# A Nanobody Against an Aromatic, Positively Charged Surface

## The site and the opening design

A surface that mixes exposed aromatic rings with positive charges poses a double problem. The rings reward close, greasy packing, while the charged groups need polar partners or room to stay in water. The target here, a DUF1905 domain-containing protein from Parasphingorhabdus, presents such a surface: a loop tryptophan stands beside strands bearing aromatic and aliphatic side chains, with arginines and lysines around them and a glutamate at one edge. The binder is a nanobody, which must meet this surface with three loops, CDR1 to CDR3. All structures are models, and each change in binding was computed, not measured.

Residues are numbered by simple count along each chain.

Target sequence: MSNHAYMITNELWTWTSENRRGNYHFLSVPDDIEKEIRTHAAVRRLELGLPTKRGWGAVKVEATIGKTVWQTSMFPGIDENAYVLPVKASVRKAEGIVVGNKVSCKLELL

Starting nanobody sequence: QVQLQESGGGTVQPGGSLKLSCSAAPELFSIFFPLGWFRQAPGQEREFVAGIQSIGGRTYYADSVKGRFTISRDNAMNAVYLQMNSVKAEDTAVYYCAAFSLSGSGLDANDARYWGQGTQVTVSS

In silico complex, binder last:
């Protein structure tokens, strides 16, 4: 039985969009974890008879930091081979995390 | 209510060039809304033409337009462009600007959340 939960620990970082209207906060998804999640998602889609085409590359996940659980997506960041996980303001406020903090996050494939 | 607006359509000869523009509302010009173009010929379903993601600037093209069309974005103008070169009769269609949900599963019309009104491109000799 496959395990669909993954743990990442990385520094929270910030990025301002090129049009300067968005300021986003991310955790980088380590390459090995990203590849495992994407492989698991592809297998699950085949098992469920769903389309296998990747689209924008986003993978839906349930994320947990501390006591806070929310649904989001991980997706290719600036480098197409470097996936990122957005951490919305409500989660950051609830867990008291800011840019530069090392954050442990559980990811479960949806 | 107007979230996306196309312009630049018109008549062009085979082998010619045309540039389409799409103005996007500021809230759609974000990492969560990839922007792109679809087209619809008479009697056909809307088909994906090209898309561009905000973060990283990654572009995607339908096989039928690869090497001929180029999608680009202008952050200062909140605009996305489709440069159409070496146009063919089969490129005749209404071209729609669209905003996708990033969480969508594909590059098809069902993953688009917002649509423009469309601009006609006619390729005729």
């Amino acid at each position: 039985m496959s395990n669909h939960a993954y743990m990442i620990t990385n520094e929270l970082w910030t990025w301002t969009s090129e049009n300067r209207r968005g300021n986003y906060h991310f955790l980088s998804v380590p390459d090995d974890i990203e590849k495992e999640i994407r492989t698991h998602a592809a297998v699950r889609r085949l098992e469920l008879g769903l389309p296998t085409k990747r689209g924008w590359g986003a993978v839906k996940v349930e994320a947990t930091i501390g006591k806070t659980v929310w649904q989001t997506s991980m997706f290719p960041g600036i480098d197409e081979n470097a996936y990122v996980l957005p951490v919305k303001a409500s989660v950051r406020k609830a867990e008291g995390i800011v840019v530069g903090n090392k954050v442990s996050c559980k990811l479960e494939l949806l | 209510q107007v979230q996306l607006q196309e312009s630049g359509g018109g008549t062009v000869q085979p082998g010619g060039s045309l540039k389409l523009s799409c103005s996007a509302a500021p809230e759609l010009f974000s990492i969560f809304f990839p922007l792109g173009w679809f087209r619809q010929a008479p009697g056909q379903e809307r088909e994906f033409v090209a898309g561009i993601q905000s973060i990283g600037g990654r572009t995607y093209y339908a096989d039928s337009v690869k090497g001929r069309f180029t999608i680009s974005r202008d952050n200062a103008m909140n605009a996305v462009y489709l440069q159409m070169n070496s146009v063919k009769a089969e490129d005749t269609a209404v071209y729609y600007c669209a905003a996708f949900s990033l969480s969508g599963s594909g590059l098809d019309a069902n993953d688009a959340r917002y649509w423009g009104q469309g601009t006609q491109v006619t390729v005729s000799s």

In the opening design, the binder's P34, Q53, Y60, F100 and L107 packed on the target's W56. Binder I31 and I55 lay against the strand residues, including W15 and F26, and binder R58 formed a salt bridge with target E80.

## CDR1 and CDR3 at the strands

The first design combined F32D and P34N in CDR1 with S103Y and G104S in CDR3. The modelled interface improved, and all these swaps were carried forward. F32 had packed on the target's Y24 and P86; D32 instead hydrogen-bonded to S17 and Y24. N34 kept P34's place on W56, while Y103 exchanged S103's contact with K60 for packing on F75 and P86. S104 only grazed W56. The binder also shifted, so the gain belongs to the group; a larger aromatic surface at 103 may have contributed.

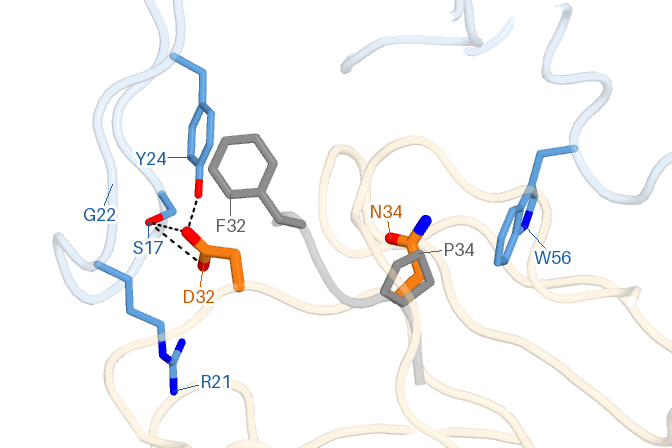
Binder swaps F32D and P34N near target S17, R21, G22, Y24 and W56, with old side chains gray, new ones orange and target residues blue; the old binder is laid onto the new pose. Only one of the repeated predictions is pictured each time, with dashes for its possible hydrogen bonds; the text counts only contacts that most of the models share.

## The loops around W56

The next design made one CDR2 swap, G51K. By the model it was far less likely to bind, and G51 was retained. That glycine had just brushed the target's W56. With lysine there, the model settled on no dependable placement, so the new contacts cannot be read. Lysine's added bulk and charge are plausible causes.

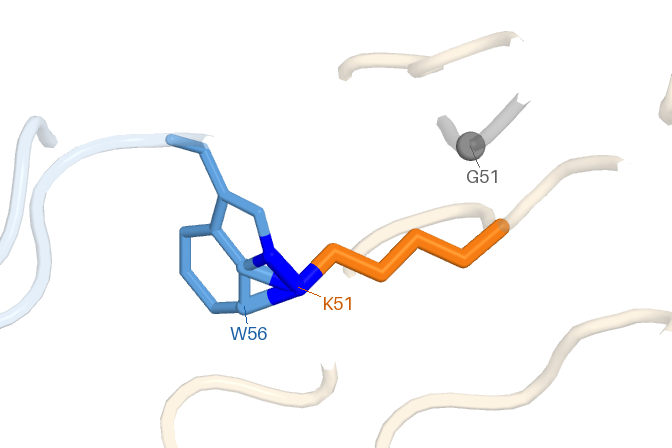
Binder swap G51K beside target W56.

S54G in CDR2 was then paired with F100W in CDR3. This design was superior by the score, and both swaps joined the working design. F100 had lost its steady contact after the earlier shift, whereas W100 packed on the target's W56. S54 had only skimmed W15, and G54 made no lasting contact. Elsewhere, the backbones of binder S105 and target W56 became hydrogen-bonded, although R58 lost hydrogen bonds to the backbone of P76 and G77. The broad aromatic surface of W100 probably helped, but the pair was not separated.

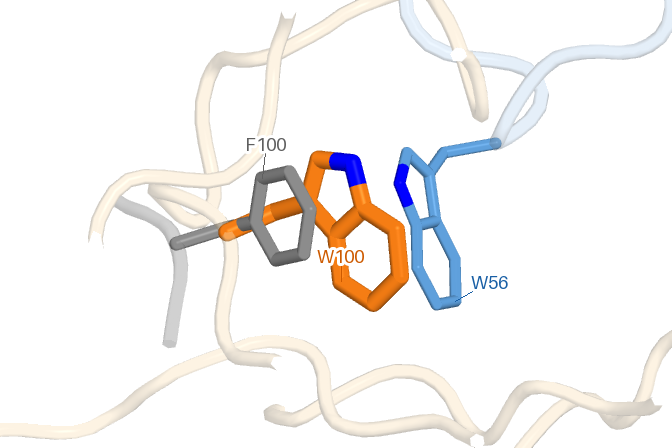
Binder swap F100W beside target W56.

N34F and I52F placed new aromatic rings in CDR1 and CDR2. The pair scored below the working design, which kept N34 and I52. F34 still packed on the target's W56 and added F75, while F52, like I52, merely grazed W56. The pose moved, however: D32 lost its hydrogen bond to S17 and its salt bridge with R21, and Q53 came off W56. The extra ring contacts may not have repaid those losses.

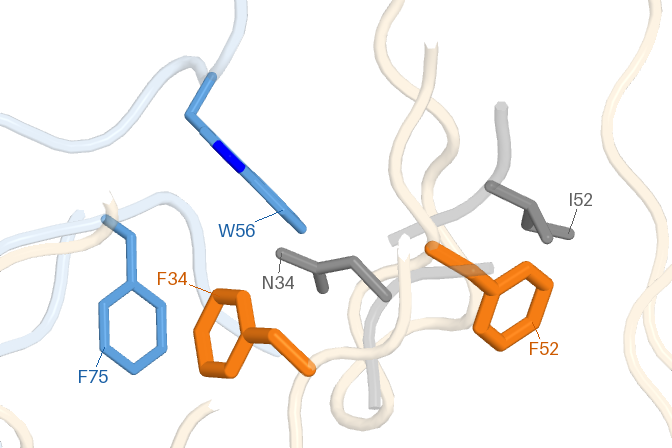
Binder swaps N34F and I52F near target W56 and F75.

Y60W tested a larger ring in CDR2. It was computed to be far more unfavorable, so Y60 stayed. Y60 had packed on the target's W56 and hydrogen-bonded to its backbone. No trustworthy placement emerged for W60, leaving its contacts unknown. The space here may be too tight for tryptophan's extra size.

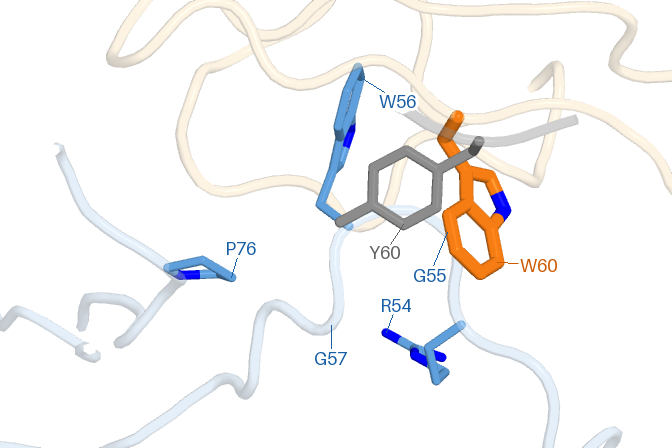
Binder swap Y60W near target R54, G55, W56, G57 and P76.

Another design joined L28E, G51K, L102P and L107K. The modelled interface deteriorated greatly, and none of the swaps was kept. L28 had made no steady contact, but L102 had packed on the target's Y24, and L107 on R54, G55 and W56, with a backbone-to-backbone hydrogen bond to R54. Again the model gave no reliable placement. G51K alone had already fared far worse, so the harm from the other swaps cannot be isolated. Placing K107 near the target's positive R54 is one likely difficulty.

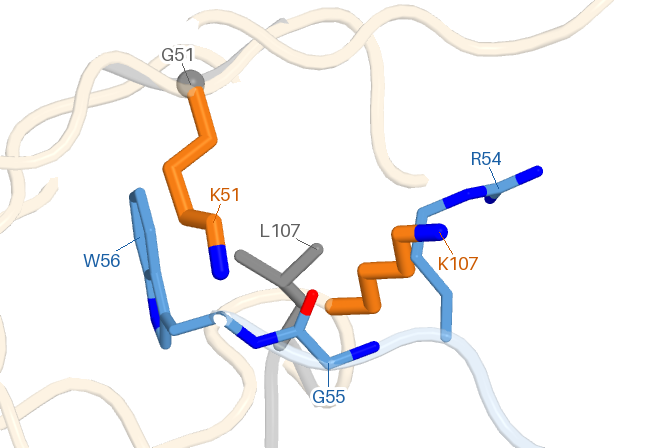
Binder swaps L107K and G51K near target R54, G55 and W56, laid onto the earlier design's pose.

I55L in CDR2 was tried with W100Y in CDR3. This design was less likely to bind, by the model, and I55 and W100 remained. L55 kept W15 and F75 on the target, exchanged Y24 for F26, and reached G77 and I78. Y100 still packed on W56. Those contacts alone do not explain the decline. D32, though, lost its hydrogen bond to S17 and its salt bridge with R21, and that loss of polar contact may have mattered.

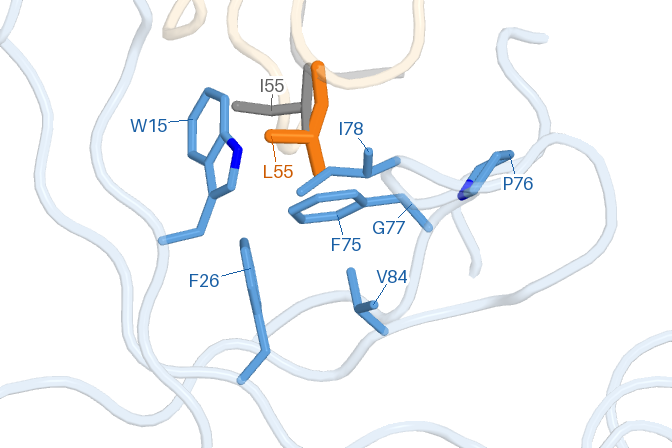
Binder swap I55L near target W15, F26, F75, P76, G77, I78 and V84.

N34D altered a single CDR1 side chain. It was far inferior by the score, and N34 was kept. D34 still packed on the target's W56, but the binder shifted. I31 gained W15, S17 and Y24, while D32 lost its hydrogen bond to S17 and its salt bridge with R21. Asparagine and aspartate are nearly the same size, so the added negative charge is the likelier problem.

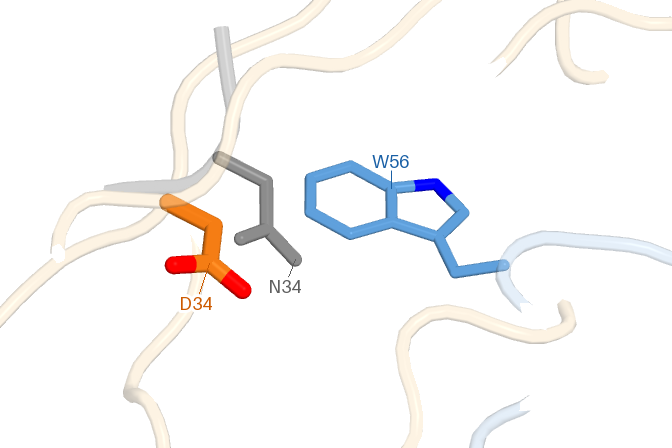
Binder swap N34D beside target W56.

## CDR2 between W56 and E80

Q53R and Y60F changed neighboring parts of the CDR2 surface. Together they scored above the working design, and both were carried forward. R53 kept Q53's packing on the target's W56 and P76 and its side-chain hydrogen bond to the backbone of P76, then added a salt bridge with E80. F60 stayed packed on W56 but gave up Y60's hydrogen bond to that residue's backbone. R53's charge, opposite to that of E80, offers a sensible reason for the gain, though the separate effects remain unknown.

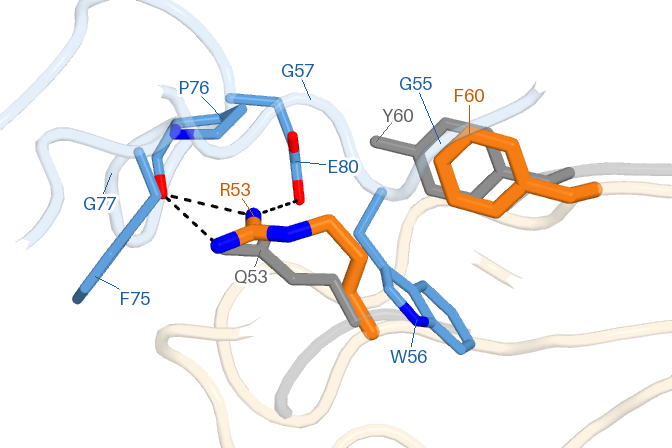
Binder swaps Q53R and Y60F near target G55, W56, G57, F75, P76, G77 and E80.

## CDR3 along the F75 strand, with CDR1 alongside

I55L returned, this time with Y103E in CDR3. The pair was computed to be far more unfavorable, and neither swap was kept. L55 held W15 and I78 on the target, lost Y24, and gained F75 and G77. Y103 had packed on T72, S73, F75 and P86; E103 retained only F75 among these packing contacts. Its backbone still hydrogen-bonded to S73 but no longer to K60. Losing tyrosine's aromatic surface may have hurt, although I55L prevents a clean assignment.

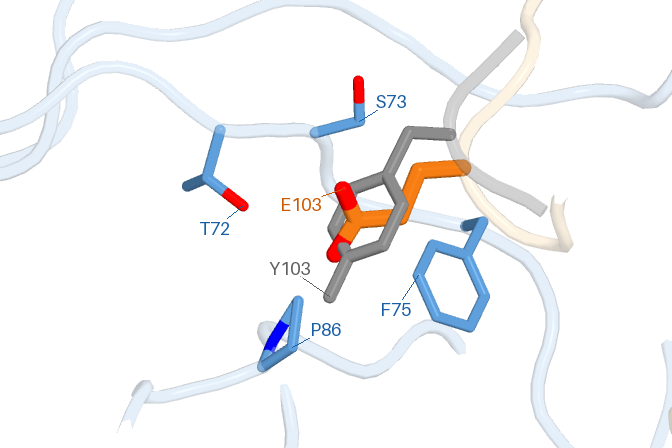
Binder swap Y103E near target T72, S73, F75 and P86.

I31W and L35I were tried together in CDR1. The modelled interface was essentially unchanged, and the working design kept I31 and L35. Neither I31 nor W31 held a steady target contact, and both L35 and I35 only brushed W56. Small exchanges appeared elsewhere: I55 gained G77 and L102 gained F75, while N75 lost its backbone hydrogen bond to N19. With so little altered at the swapped positions, a level result is unsurprising.

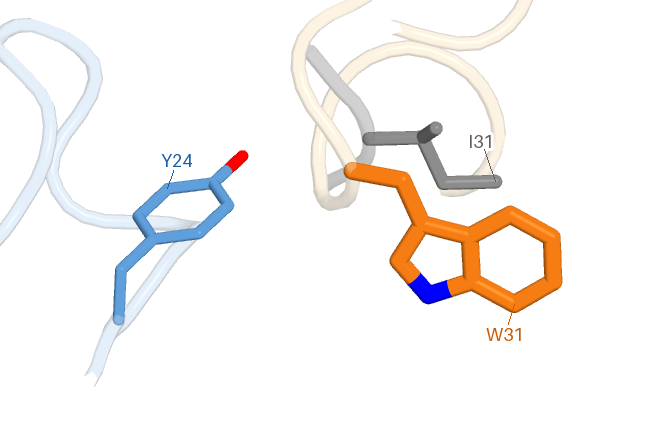
Binder swap I31W near target Y24.

Y103K accompanied G106N in CDR3. The design was less likely to bind, by the model, so Y103 and G106 stayed. K103 packed only on the target's S73, losing T72, F75 and P86; its backbone kept the hydrogen bond to S73 but not the one to K60. N106 added packing on K53 and preserved its backbone hydrogen bond to W56. Lysine's lack of an aromatic ring may explain part of the decline, but the G106N effect was not isolated.

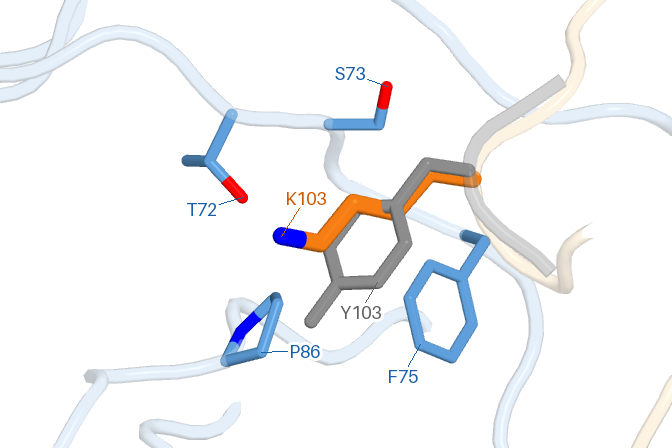
Binder swap Y103K near target T72, S73, F75 and P86.

L102V made a small change in CDR3. It was superior by the score, and V102 entered the working design. L102 had packed on the target's Y24; V102 only skimmed Y24, A58 and F75. In CDR1, F29 gained packing on R20, while S30 gained packing on R21 and a backbone hydrogen bond to R20. Against this, D32 lost S17, I55 lost W15, and N75 lost its backbone bond to N19. The smaller side chain may have let the loops settle differently, but the contacts do not prove it.

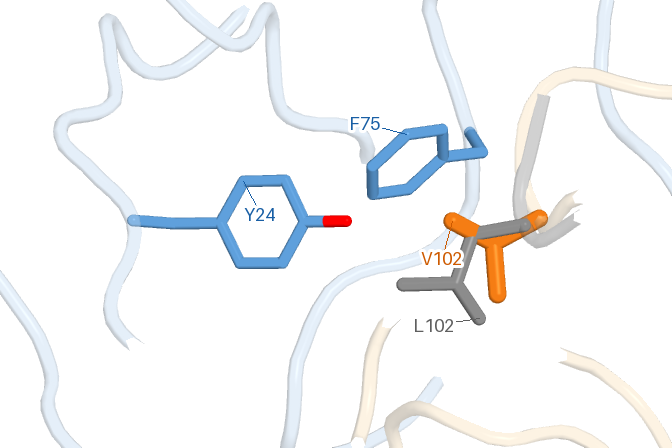
Binder swap L102V near target Y24 and F75.

## CDR1, CDR2 and the charged rim

P26V, N34D, G56M and D111E were combined across all three loops. The modelled interface deteriorated greatly, and the working design was left unchanged. V26 lost P26's packing on the target's R21, and D34 remained on W56. M56 gained packing on W15, F26, G77 and I78, while E111 exchanged D111's salt bridge with K53 for one with K60. The pose shifted, and F29 and S30 lost their contacts with R20 and R21. N34D had been far worse by itself, so its negative charge may again have contributed; the other effects are unresolved.

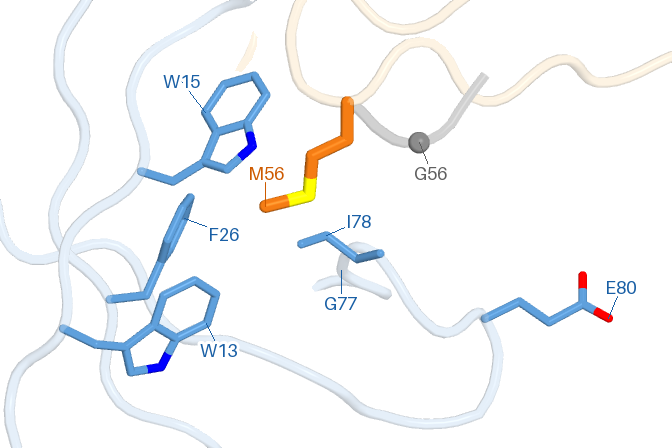
Binder swap G56M near target W13, W15, F26, G77, I78 and E80.

D32E and N34G in CDR1 were joined by R53W and G57K in CDR2. This design scored far below the working design, and none of its swaps was retained. E32 lost D32's hydrogen bond to the target's Y24, and G34 barely met W56. W53 packed on W56, F75, P76 and I78 but could not keep R53's salt bridge with E80. K57 lost G57's backbone hydrogen bond to E80. The pose also moved, and F29 and S30 came away from the arginines. Loss of the charge pairing at E80 is a likely contributor, not a proven sole cause.

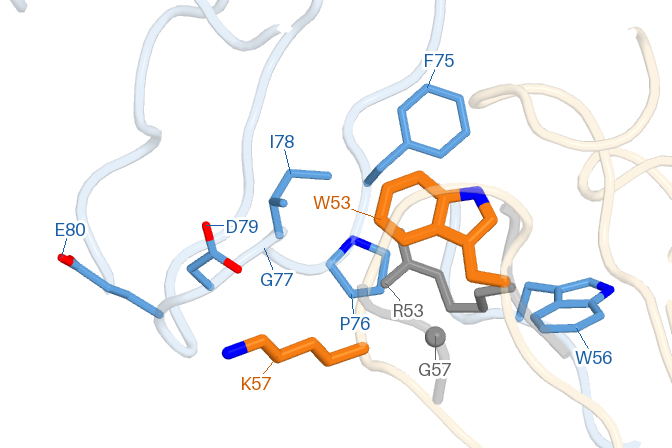
Binder swaps R53W and G57K near target W56, F75, P76, G77, I78, D79 and E80.

G57L in CDR2 was paired with G106T in CDR3. It was inferior by the score, so both glycines remained. L57 lost the backbone hydrogen bond to the target's E80 and only grazed that residue. T106 preserved its backbone hydrogen bond to W56, and D108 gained a salt bridge with K53. Yet F29 and I31 lost packing on R20, and S30 lost its backbone bond there. The lost hydrogen bonds may have outweighed the new charge pair, but the swaps were not tested apart.

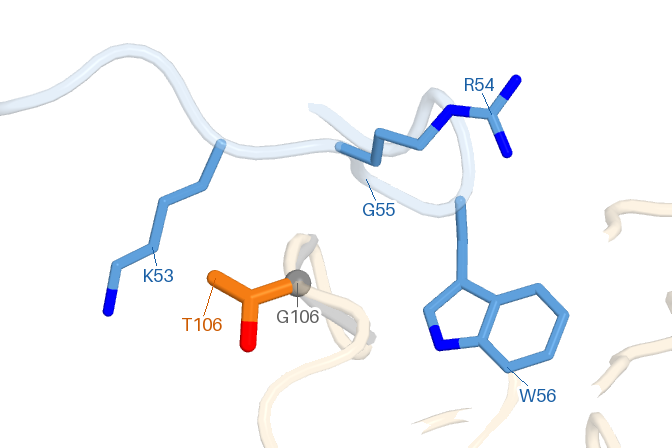
Binder swap G106T near target K53, R54, G55 and W56.

The best design overall was the one completed by L102V, and it was computed to be far more favorable than the starting nanobody.

Final nanobody sequence: QVQLQESGGGTVQPGGSLKLSCSAAPELFSIDFNLGWFRQAPGQEREFVAGIRGIGGRTFYADSVKGRFTISRDNAMNAVYLQMNSVKAEDTAVYYCAAWSVYSSGLDANDARYWGQGTQVTVSS

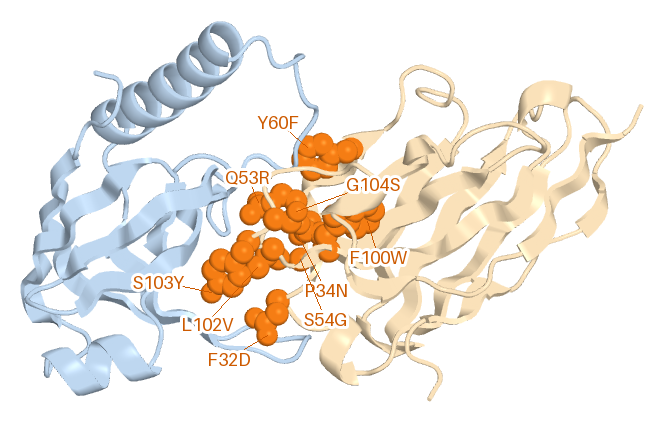
The whole final complex, with the target pale blue, the binder pale orange and the side chains that differ from the start shown as orange spheres.

## What this target wants from a binder

The predictions favor aromatic packing around the target's W56. At binder position 60, tyrosine and phenylalanine appeared in favored designs, while tryptophan alone was strongly disfavored. W100 also suits this surface, though its benefit was never isolated. Uncharged N34 is preferable to D34; phenylalanine and glycine there appeared only in losing combinations. L107 adds greasy packing, and the backbones of S105 and G106 hydrogen-bond to W56.

Near E80, the predictions favor a positive side chain at position 53, with R53 reaching the acid while packing on W56 and P76. G57 contributes through its backbone, and both of its replacements fell in losing groups.

Along the strand, Y103 offers aromatic packing on F75 and P86. Glutamate and lysine there lost ground, each alongside another swap. I55 supplies aliphatic packing; leucine's own effect remains uncertain. V102 was favored over L102 even though it touched the target less, a reminder that more contact is not always better.

What to avoid is clearest at G51, where lysine alone was strongly disfavored, and at N34, where a negative charge was. Close to the target's arginines, D32 offers polar contacts, but its separate value is unproven. The predictions therefore favor matching ring to ring and charge to opposite charge, while leaving the tight positions small.